Interviewer: The target is a lipoyl-binding domain-containing protein from Dialister: MKNWQKAGLAAAAALLMAMPAEAAEVSQNAVLSGKVTSVVEVNTPVKEGQVLATVDSLVGPVPAVRADTDGVVTKVLVVKGQQINKQDAVAVIETK

The starting binder is a nanobody of 123 residues: QVQLQESGGGLVQPGGSLRLSCAASGFTFDISMMYWVRQAPEKGLEWVSTIDGDGDNTYYKDSVKGRFTVSRDNAKNTLYLQMNSLKPEDAAQYYCAKTGRYFSSLLQFLGSRGQGTQVTVSS

Co-folded model of the target and the binder:
Amino acid sequence: MKNWQKAGLAAAAALLMAMPAEAAEVSQNAVLSGKVTSVVEVNTPVKEGQVLATVDSLVGPVPAVRADTDGVVTKVLVVKGQQINKQDAVAVIETK
Amino acid sequence: QVQLQESGGGLVQPGGSLRLSCAASGFTFDISMMYWVRQAPEKGLEWVSTIDGDGDNTYYKDSVKGRFTVSRDNAKNTLYLQMNSLKPEDAAQYYCAKTGRYFSSLLQFLGSRGQGTQVTVSS
Repeated sequence: MKNWQKAGLAAAAALLMAMPAEAAEVSQNAVLSGKVTSVVEVNTPVKEGQVLATVDSLVGPVPAVRADTDGVVTKVLVVKGQQINKQDAVAVIETK
Repeated sequence: QVQLQESGGGLVQPGGSLRLSCAASGFTFDISMMYWVRQAPEKGLEWVSTIDGDGDNTYYKDSVKGRFTVSRDNAKNTLYLQMNSLKPEDAAQYYCAKTGRYFSSLLQFLGSRGQGTQVTVSS
């Protein structure tokens, strides 16, 4: 009875240790303040430098967040119409 | 190194249509947000339309929504502006432009634009 509970905990720890070491989730933060006009969707593949979010400006939408590396968007932390500030986390990418 | 060349302007009657093109080179076009801006005589630079790198998101100044359509062909490094239902107030020199990595000033916007193409609308 109690040995299978200990084996279950050890197996769970082994699975966590076996997860790919090259995959990392990296927060992508705003470099401009403003009202969000667009933001990428979750599961979007992205390239380094690709625009992840835009904010409104006197010349229309301008880039506020770009991907720091290639990867896939795993989380989006803002919505269209939301006011964001410089350095706010906007999206999370999983790197390749 | 960045080169942008607009074409497709001309003279049309009110209600007419034109399709502008912008040939791009010297930068990675398919990840660059691209802009259409215009300048009428004795007026400042006016934003018209924006498109993201893959073309999935497009944006328009309110006065052109429903009449203008921005698009791109990343295989040809070309940006387009389809202009329908043209009005006299649309007459201007039209420019395609890119910002650098992030927008920092109007001068950066002007520093990465072509020579422009003239759109004239007359009755």

Numbering runs sequentially along each chain, not by an antibody scheme. Where is the site?

Designer: It spans the target's strand residues T54, P61, V62, P63 and R66, and its loop residues L32, E48 to V51 and S57 to G60. All structures and binding outcomes here are computed, not measured. The starting nanobody has no reliably predicted pose. Each mutant is compared with the parent sequence, meaning the best design so far.

Interviewer: How does F103→R, in the binder's CDR3, change binding?

Designer: It erodes predicted binding. An aromatic ring gives way to a flexible, positively charged side chain, but neither version docks convincingly, so no contact explains the loss.

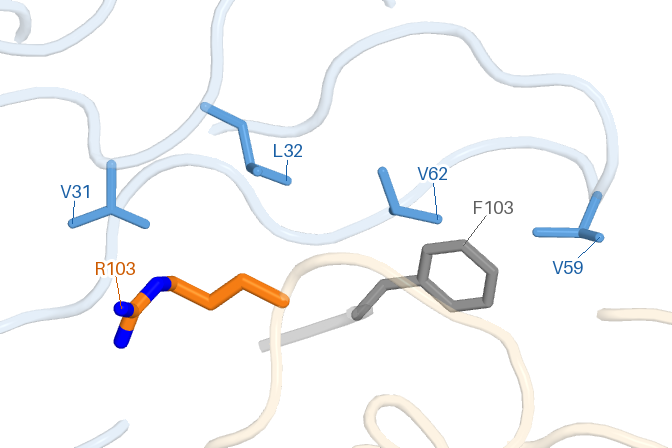
F103→R, with the old side chain in gray, the new one in orange, and target residues V31, L32, V59 and V62 in blue. These views use one predicted model apiece and draw its polar contacts as dashes; the text counts only contacts that most of the models share.

Interviewer: Is Y102→V, next door in CDR3, an improvement?

Designer: No, a predicted regression. Valine is smaller and lacks tyrosine's ring and hydroxyl. With the pose uncertain before and after, I can't say which difference matters.

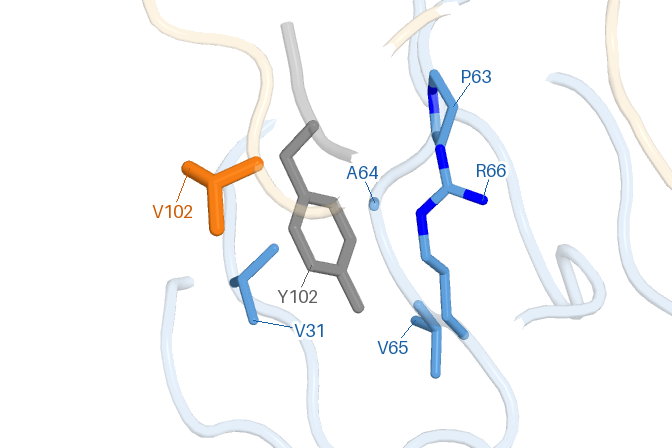
Y102→V, shown with target residues V31 and P63 to R66.

Interviewer: Does T50→E, in CDR2, strengthen the binder's hold?

Designer: No, modelled binding gets weaker. A small hydroxyl-bearing residue becomes a longer acid, and the nanobody still finds no settled position.

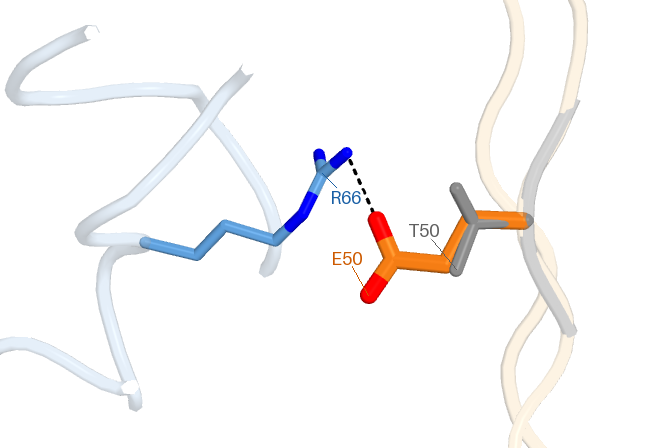
T50→E and target R66, with the old binder laid onto the new pose.

Interviewer: Is the CDR3 mutant R101→G worse than the parent sequence?

Designer: Yes, it is predicted to be worse. Glycine removes a positive charge and frees the backbone, though neither version has dependable contacts to interpret.

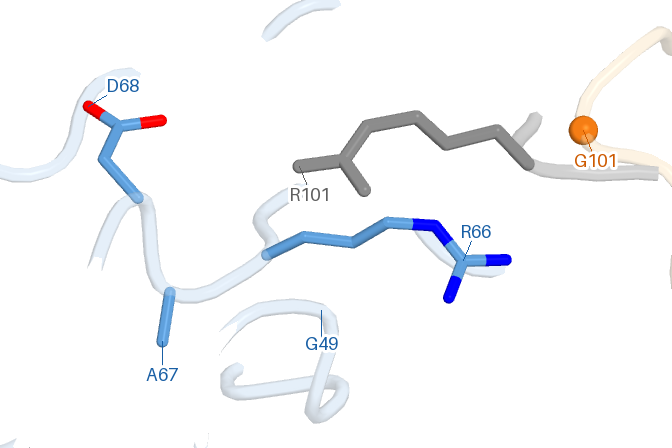
R101→G, shown with target residues G49, R66, A67 and D68.

Interviewer: What does T99→E, also in CDR3, do to binding?

Designer: It lowers computed binding. Adding length and negative charge here leaves the docking as uncertain as before.

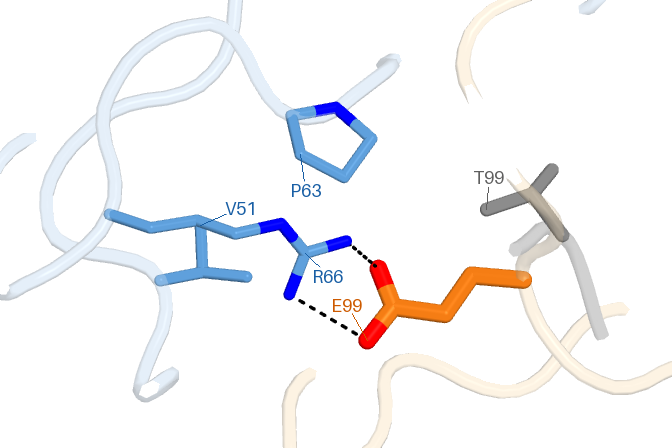
T99→E, shown with target residues V51, P63 and R66.

Interviewer: Does the binder improve with Y102→L?

Designer: No, it regresses in the prediction. Leucine keeps more hydrophobic bulk than valine, but it doesn't yield a trustworthy pose either.

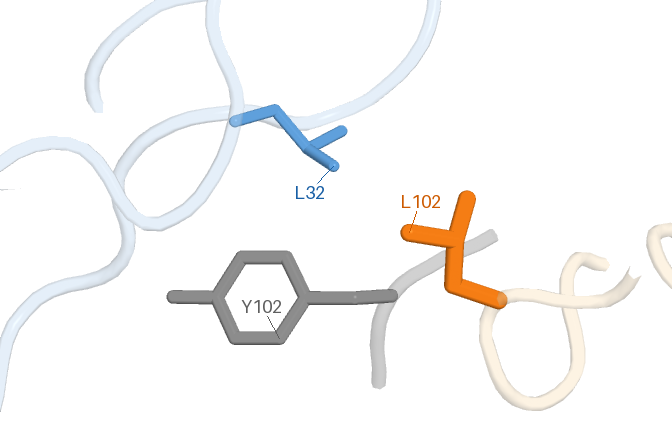
Y102→L and target L32, with the old binder laid onto the new pose.

Interviewer: Does Y102→S give the binder a firmer grip?

Designer: No, the expected grip is weaker, and the placement is still unresolved. Small, polar serine joins valine and leucine in losing to tyrosine, which may mean the starting loop benefits from the ring. The starting design remains the parent sequence.

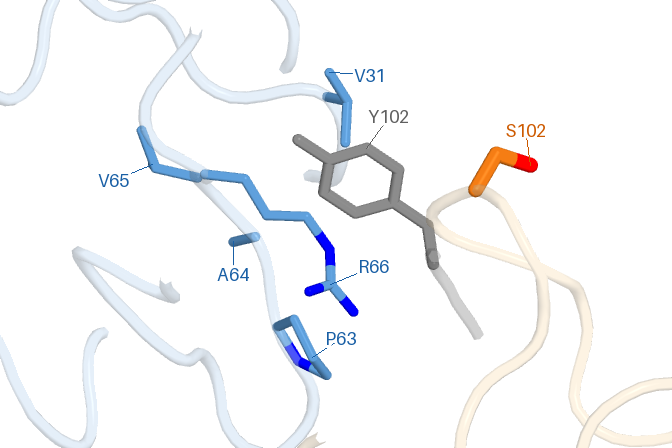
Y102→S, shown with target residues V31 and P63 to R66.

Interviewer: Take M33→F and Y35→I in CDR1 together with T99→D in CDR3. Is that mutant worse than the parent sequence?

Designer: No, its predicted binding is far better, and all three swaps are carried forward. Where there was no reliable pose, there is now a defined interface. The binder's F33 lies against target V51, T54, P61, V62 and P63, and its I35 meets target V59. Its D99 rests on target P63 and forms a salt bridge with target R66.

The chemistry looks complementary. Aromatic rings sit well on prolines and valines, isoleucine suits a nonpolar neighbor, and aspartate balances arginine's charge. Still, the swaps arrive together, so none can take the credit alone. Glutamate by itself at binder position 99 was a loss, so either the acid's length or the accompanying swaps may matter.

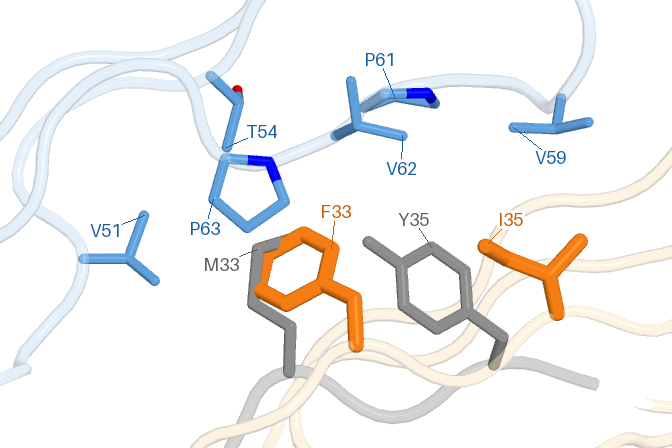
M33→F and Y35→I, shown with target residues V51, T54, V59 and P61 to P63.

Interviewer: How does combining I31→N in CDR1, T50→M in CDR2 and S104→K in CDR3 affect binding?

Designer: It erodes predicted binding severely. In the parent sequence, I31 sits against target G49 and makes a backbone hydrogen bond to target R66. The binder's T50 hydrogen-bonds to the backbone of target V59, while its S104 only grazes target L58.

The mutant has no dependable pose. Asparagine makes a packing residue polar, methionine lacks threonine's hydroxyl, and lysine adds bulk and charge at the edge of the site. Any of these could contribute.

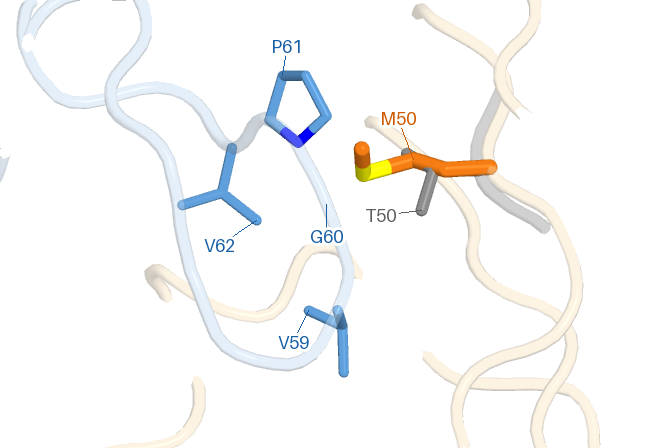
T50→M and target residues V59 to V62, with the mutant laid onto the earlier design's pose.

Interviewer: Is a binder with F33→M, D99→E and Y102→S an improvement?

Designer: No, a large predicted regression, and the docking becomes uncertain. Methionine removes the ring that covers the target's patch around P61 and P63. Glutamate keeps the charge that pairs with target R66, but its extra carbon may misplace it. The binder's Y102 only brushes target L32, yet serine there also hurt the starting design, so I can't rule that swap out.

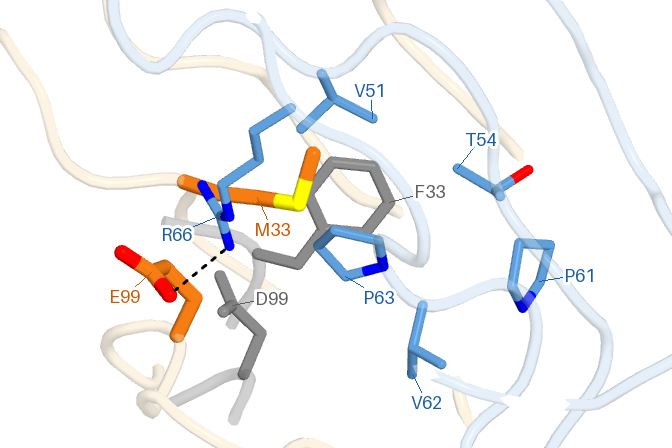
F33→M and D99→E, shown with target residues V51, T54, P61 to P63 and R66.

Interviewer: Do I31→T, F33→Y and Y102→M together strengthen the binder's hold?

Designer: No, modelled binding gets far weaker, with no clear pose left. Threonine offers less nonpolar surface to target G49, and methionine replaces the ring near target L32. Tyrosine keeps a ring at binder position 33, but adds a hydroxyl that could be costly to bury against a mostly nonpolar patch. Their effects can't be separated here.

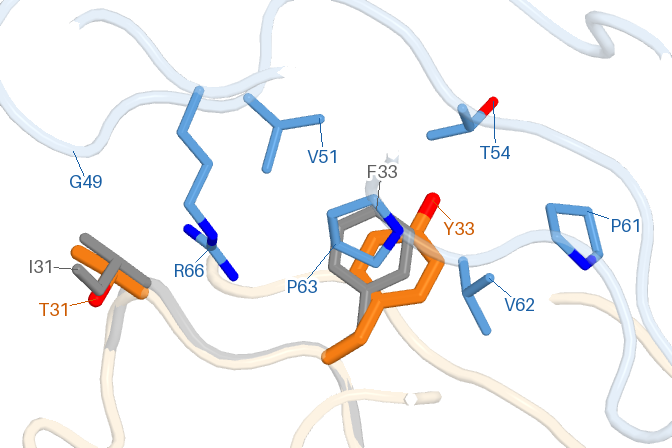
F33→Y and I31→T with target G49, V51, T54, P61 to P63 and R66, the mutant laid onto the earlier design's pose.

Interviewer: Is the binder worse with I31→L alone?

Designer: No, it is predicted to be better, and this becomes the parent sequence. Like isoleucine, leucine rests against target G49 and makes the backbone hydrogen bond to target R66, so the contacts don't explain the gain. Glycine has no side chain, and leucine, which branches farther from its own backbone, may fit that exposed stretch more comfortably.

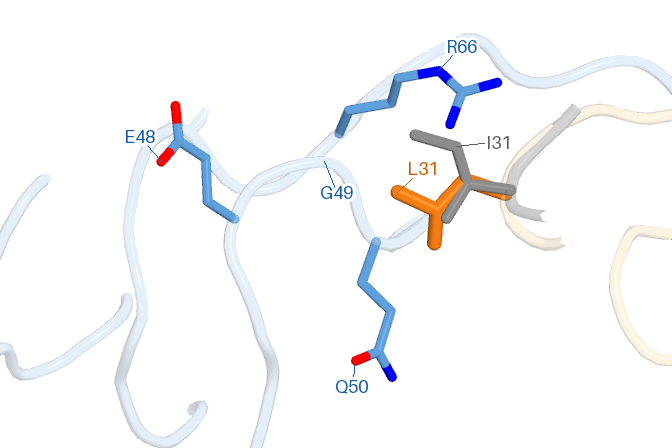
I31→L, shown with target residues E48, G49, Q50 and R66.

Interviewer: How does the binder's F33→I change things?

Designer: It sharply reduces computed binding. In this parent sequence, F33 covers target T54, P61, V62 and P63, whereas the isoleucine mutant can't be placed reliably. This single swap shows that being hydrophobic is not enough. The broad, flat ring probably spans the patch in a way a compact, branched side chain cannot.

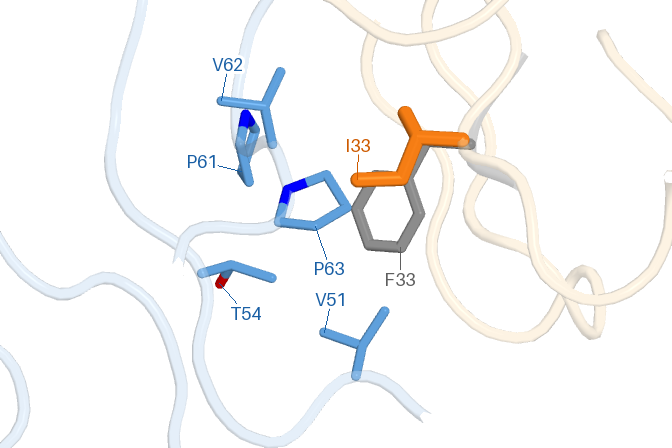
F33→I and target V51, T54 and P61 to P63, with the mutant laid onto the earlier design's pose.

Interviewer: Does G53→D, in CDR2, represent an improvement?

Designer: Yes, a predicted improvement, and D53 joins the parent sequence. Glycine makes no consistent contact with the target, and aspartate only skims target V51, which hardly accounts for the gain. Replacing a flexible glycine might steady the binder's loop, but that is an inference.

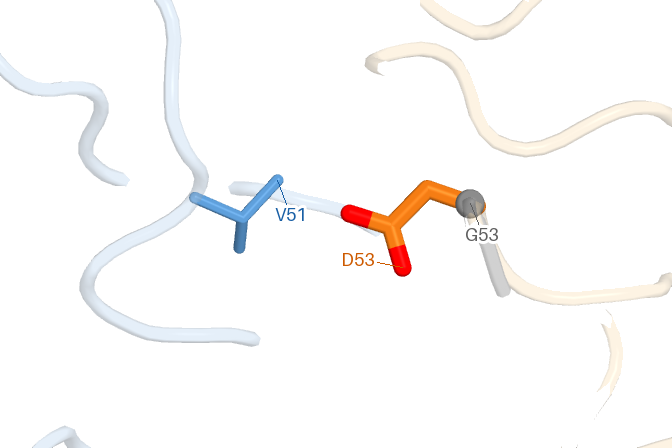
G53→D, shown with target residue V51.

Interviewer: Does L31→T tighten the binder's hold?

Designer: No, the predicted hold weakens, so leucine stays. Threonine keeps the backbone hydrogen bond to target R66 but loses the contact with target G49. A backbone bond can survive a change of side chain, while the packing seems to need a longer, more hydrophobic one, such as leucine or isoleucine.

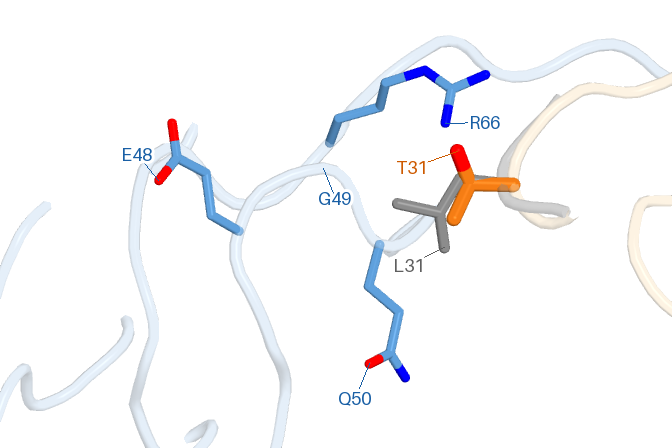
L31→T, shown with target residues E48, G49, Q50 and R66.

Interviewer: Is the CDR1 mutant I35→F worse than the parent sequence?

Designer: Yes, far worse in the prediction, so isoleucine stays. Isoleucine touches target V59, and phenylalanine reaches both that residue and target V62. Contacts alone therefore don't explain the loss. The larger ring may crowd the space or displace neighboring binder side chains, so touching more of the target need not mean fitting it better.

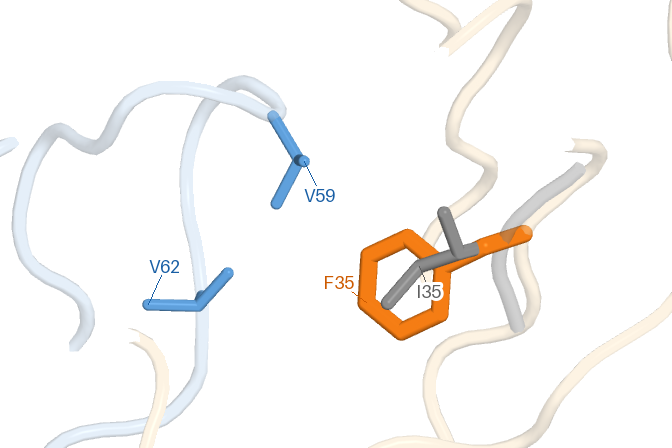
I35→F, shown with target residues V59 and V62.

Interviewer: Which design comes out best overall?

Designer: The one carrying I31→L, M33→F, Y35→I, G53→D and T99→D. It is predicted to bind far better than the start, with a confidently modelled interface. Its sequence is: QVQLQESGGGLVQPGGSLRLSCAASGFTFDLSFMIWVRQAPEKGLEWVSTIDDDGDNTYYKDSVKGRFTVSRDNAKNTLYLQMNSLKPEDAAQYYCAKDGRYFSSLLQFLGSRGQGTQVTVSS

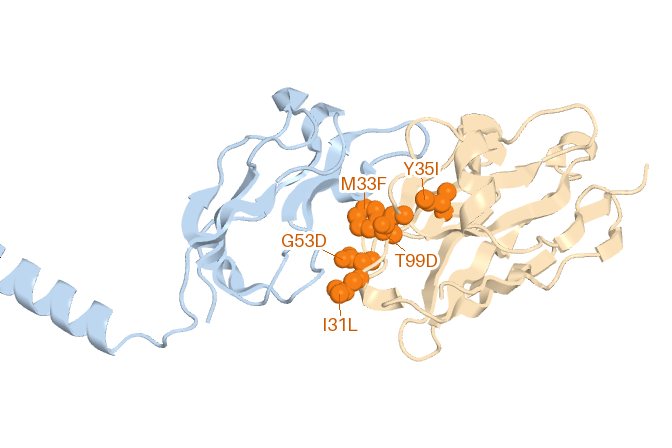
The whole final complex, with the target in pale blue, the binder in pale orange and the side chains that differ from the start as orange spheres.

Interviewer: What does this target want from a binder?

Designer: The predictions favor a well-fitted hydrophobic surface over the target's V59 to P63 stretch. Phenylalanine at binder position 33 covers target T54 and P61 to P63, and the binder's Y59 also leans on target P61. Target V59 is surrounded by the binder's I35, framework W47, F103 and F109, with F103 also reaching target L32 and V62. The binder's W47, Y59 and F109 are never swapped, so their roles rest on the modelled structure alone.

Around that core, the predictions favor a short acid at binder position 99 to pair with target R66, and threonine at binder position 50 to hydrogen-bond with the backbone of target V59. Leucine is preferred at binder position 31, where it meets target G49 while its backbone bonds to target R66. Aspartate beats glycine at binder position 53, for reasons that remain unclear.

On the binder, they argue against trading the ring at 33 for isoleucine, enlarging 35 to phenylalanine, or shortening 31 to threonine. More tentatively, they favor keeping R101, Y102 and F103 and avoiding glutamate at 50 and 99, since those single swaps lose in a design with no settled pose. Above all, they favor matching shape as well as chemistry, with a flat ring at binder position 33 and branched aliphatic side chains at 31 and 35.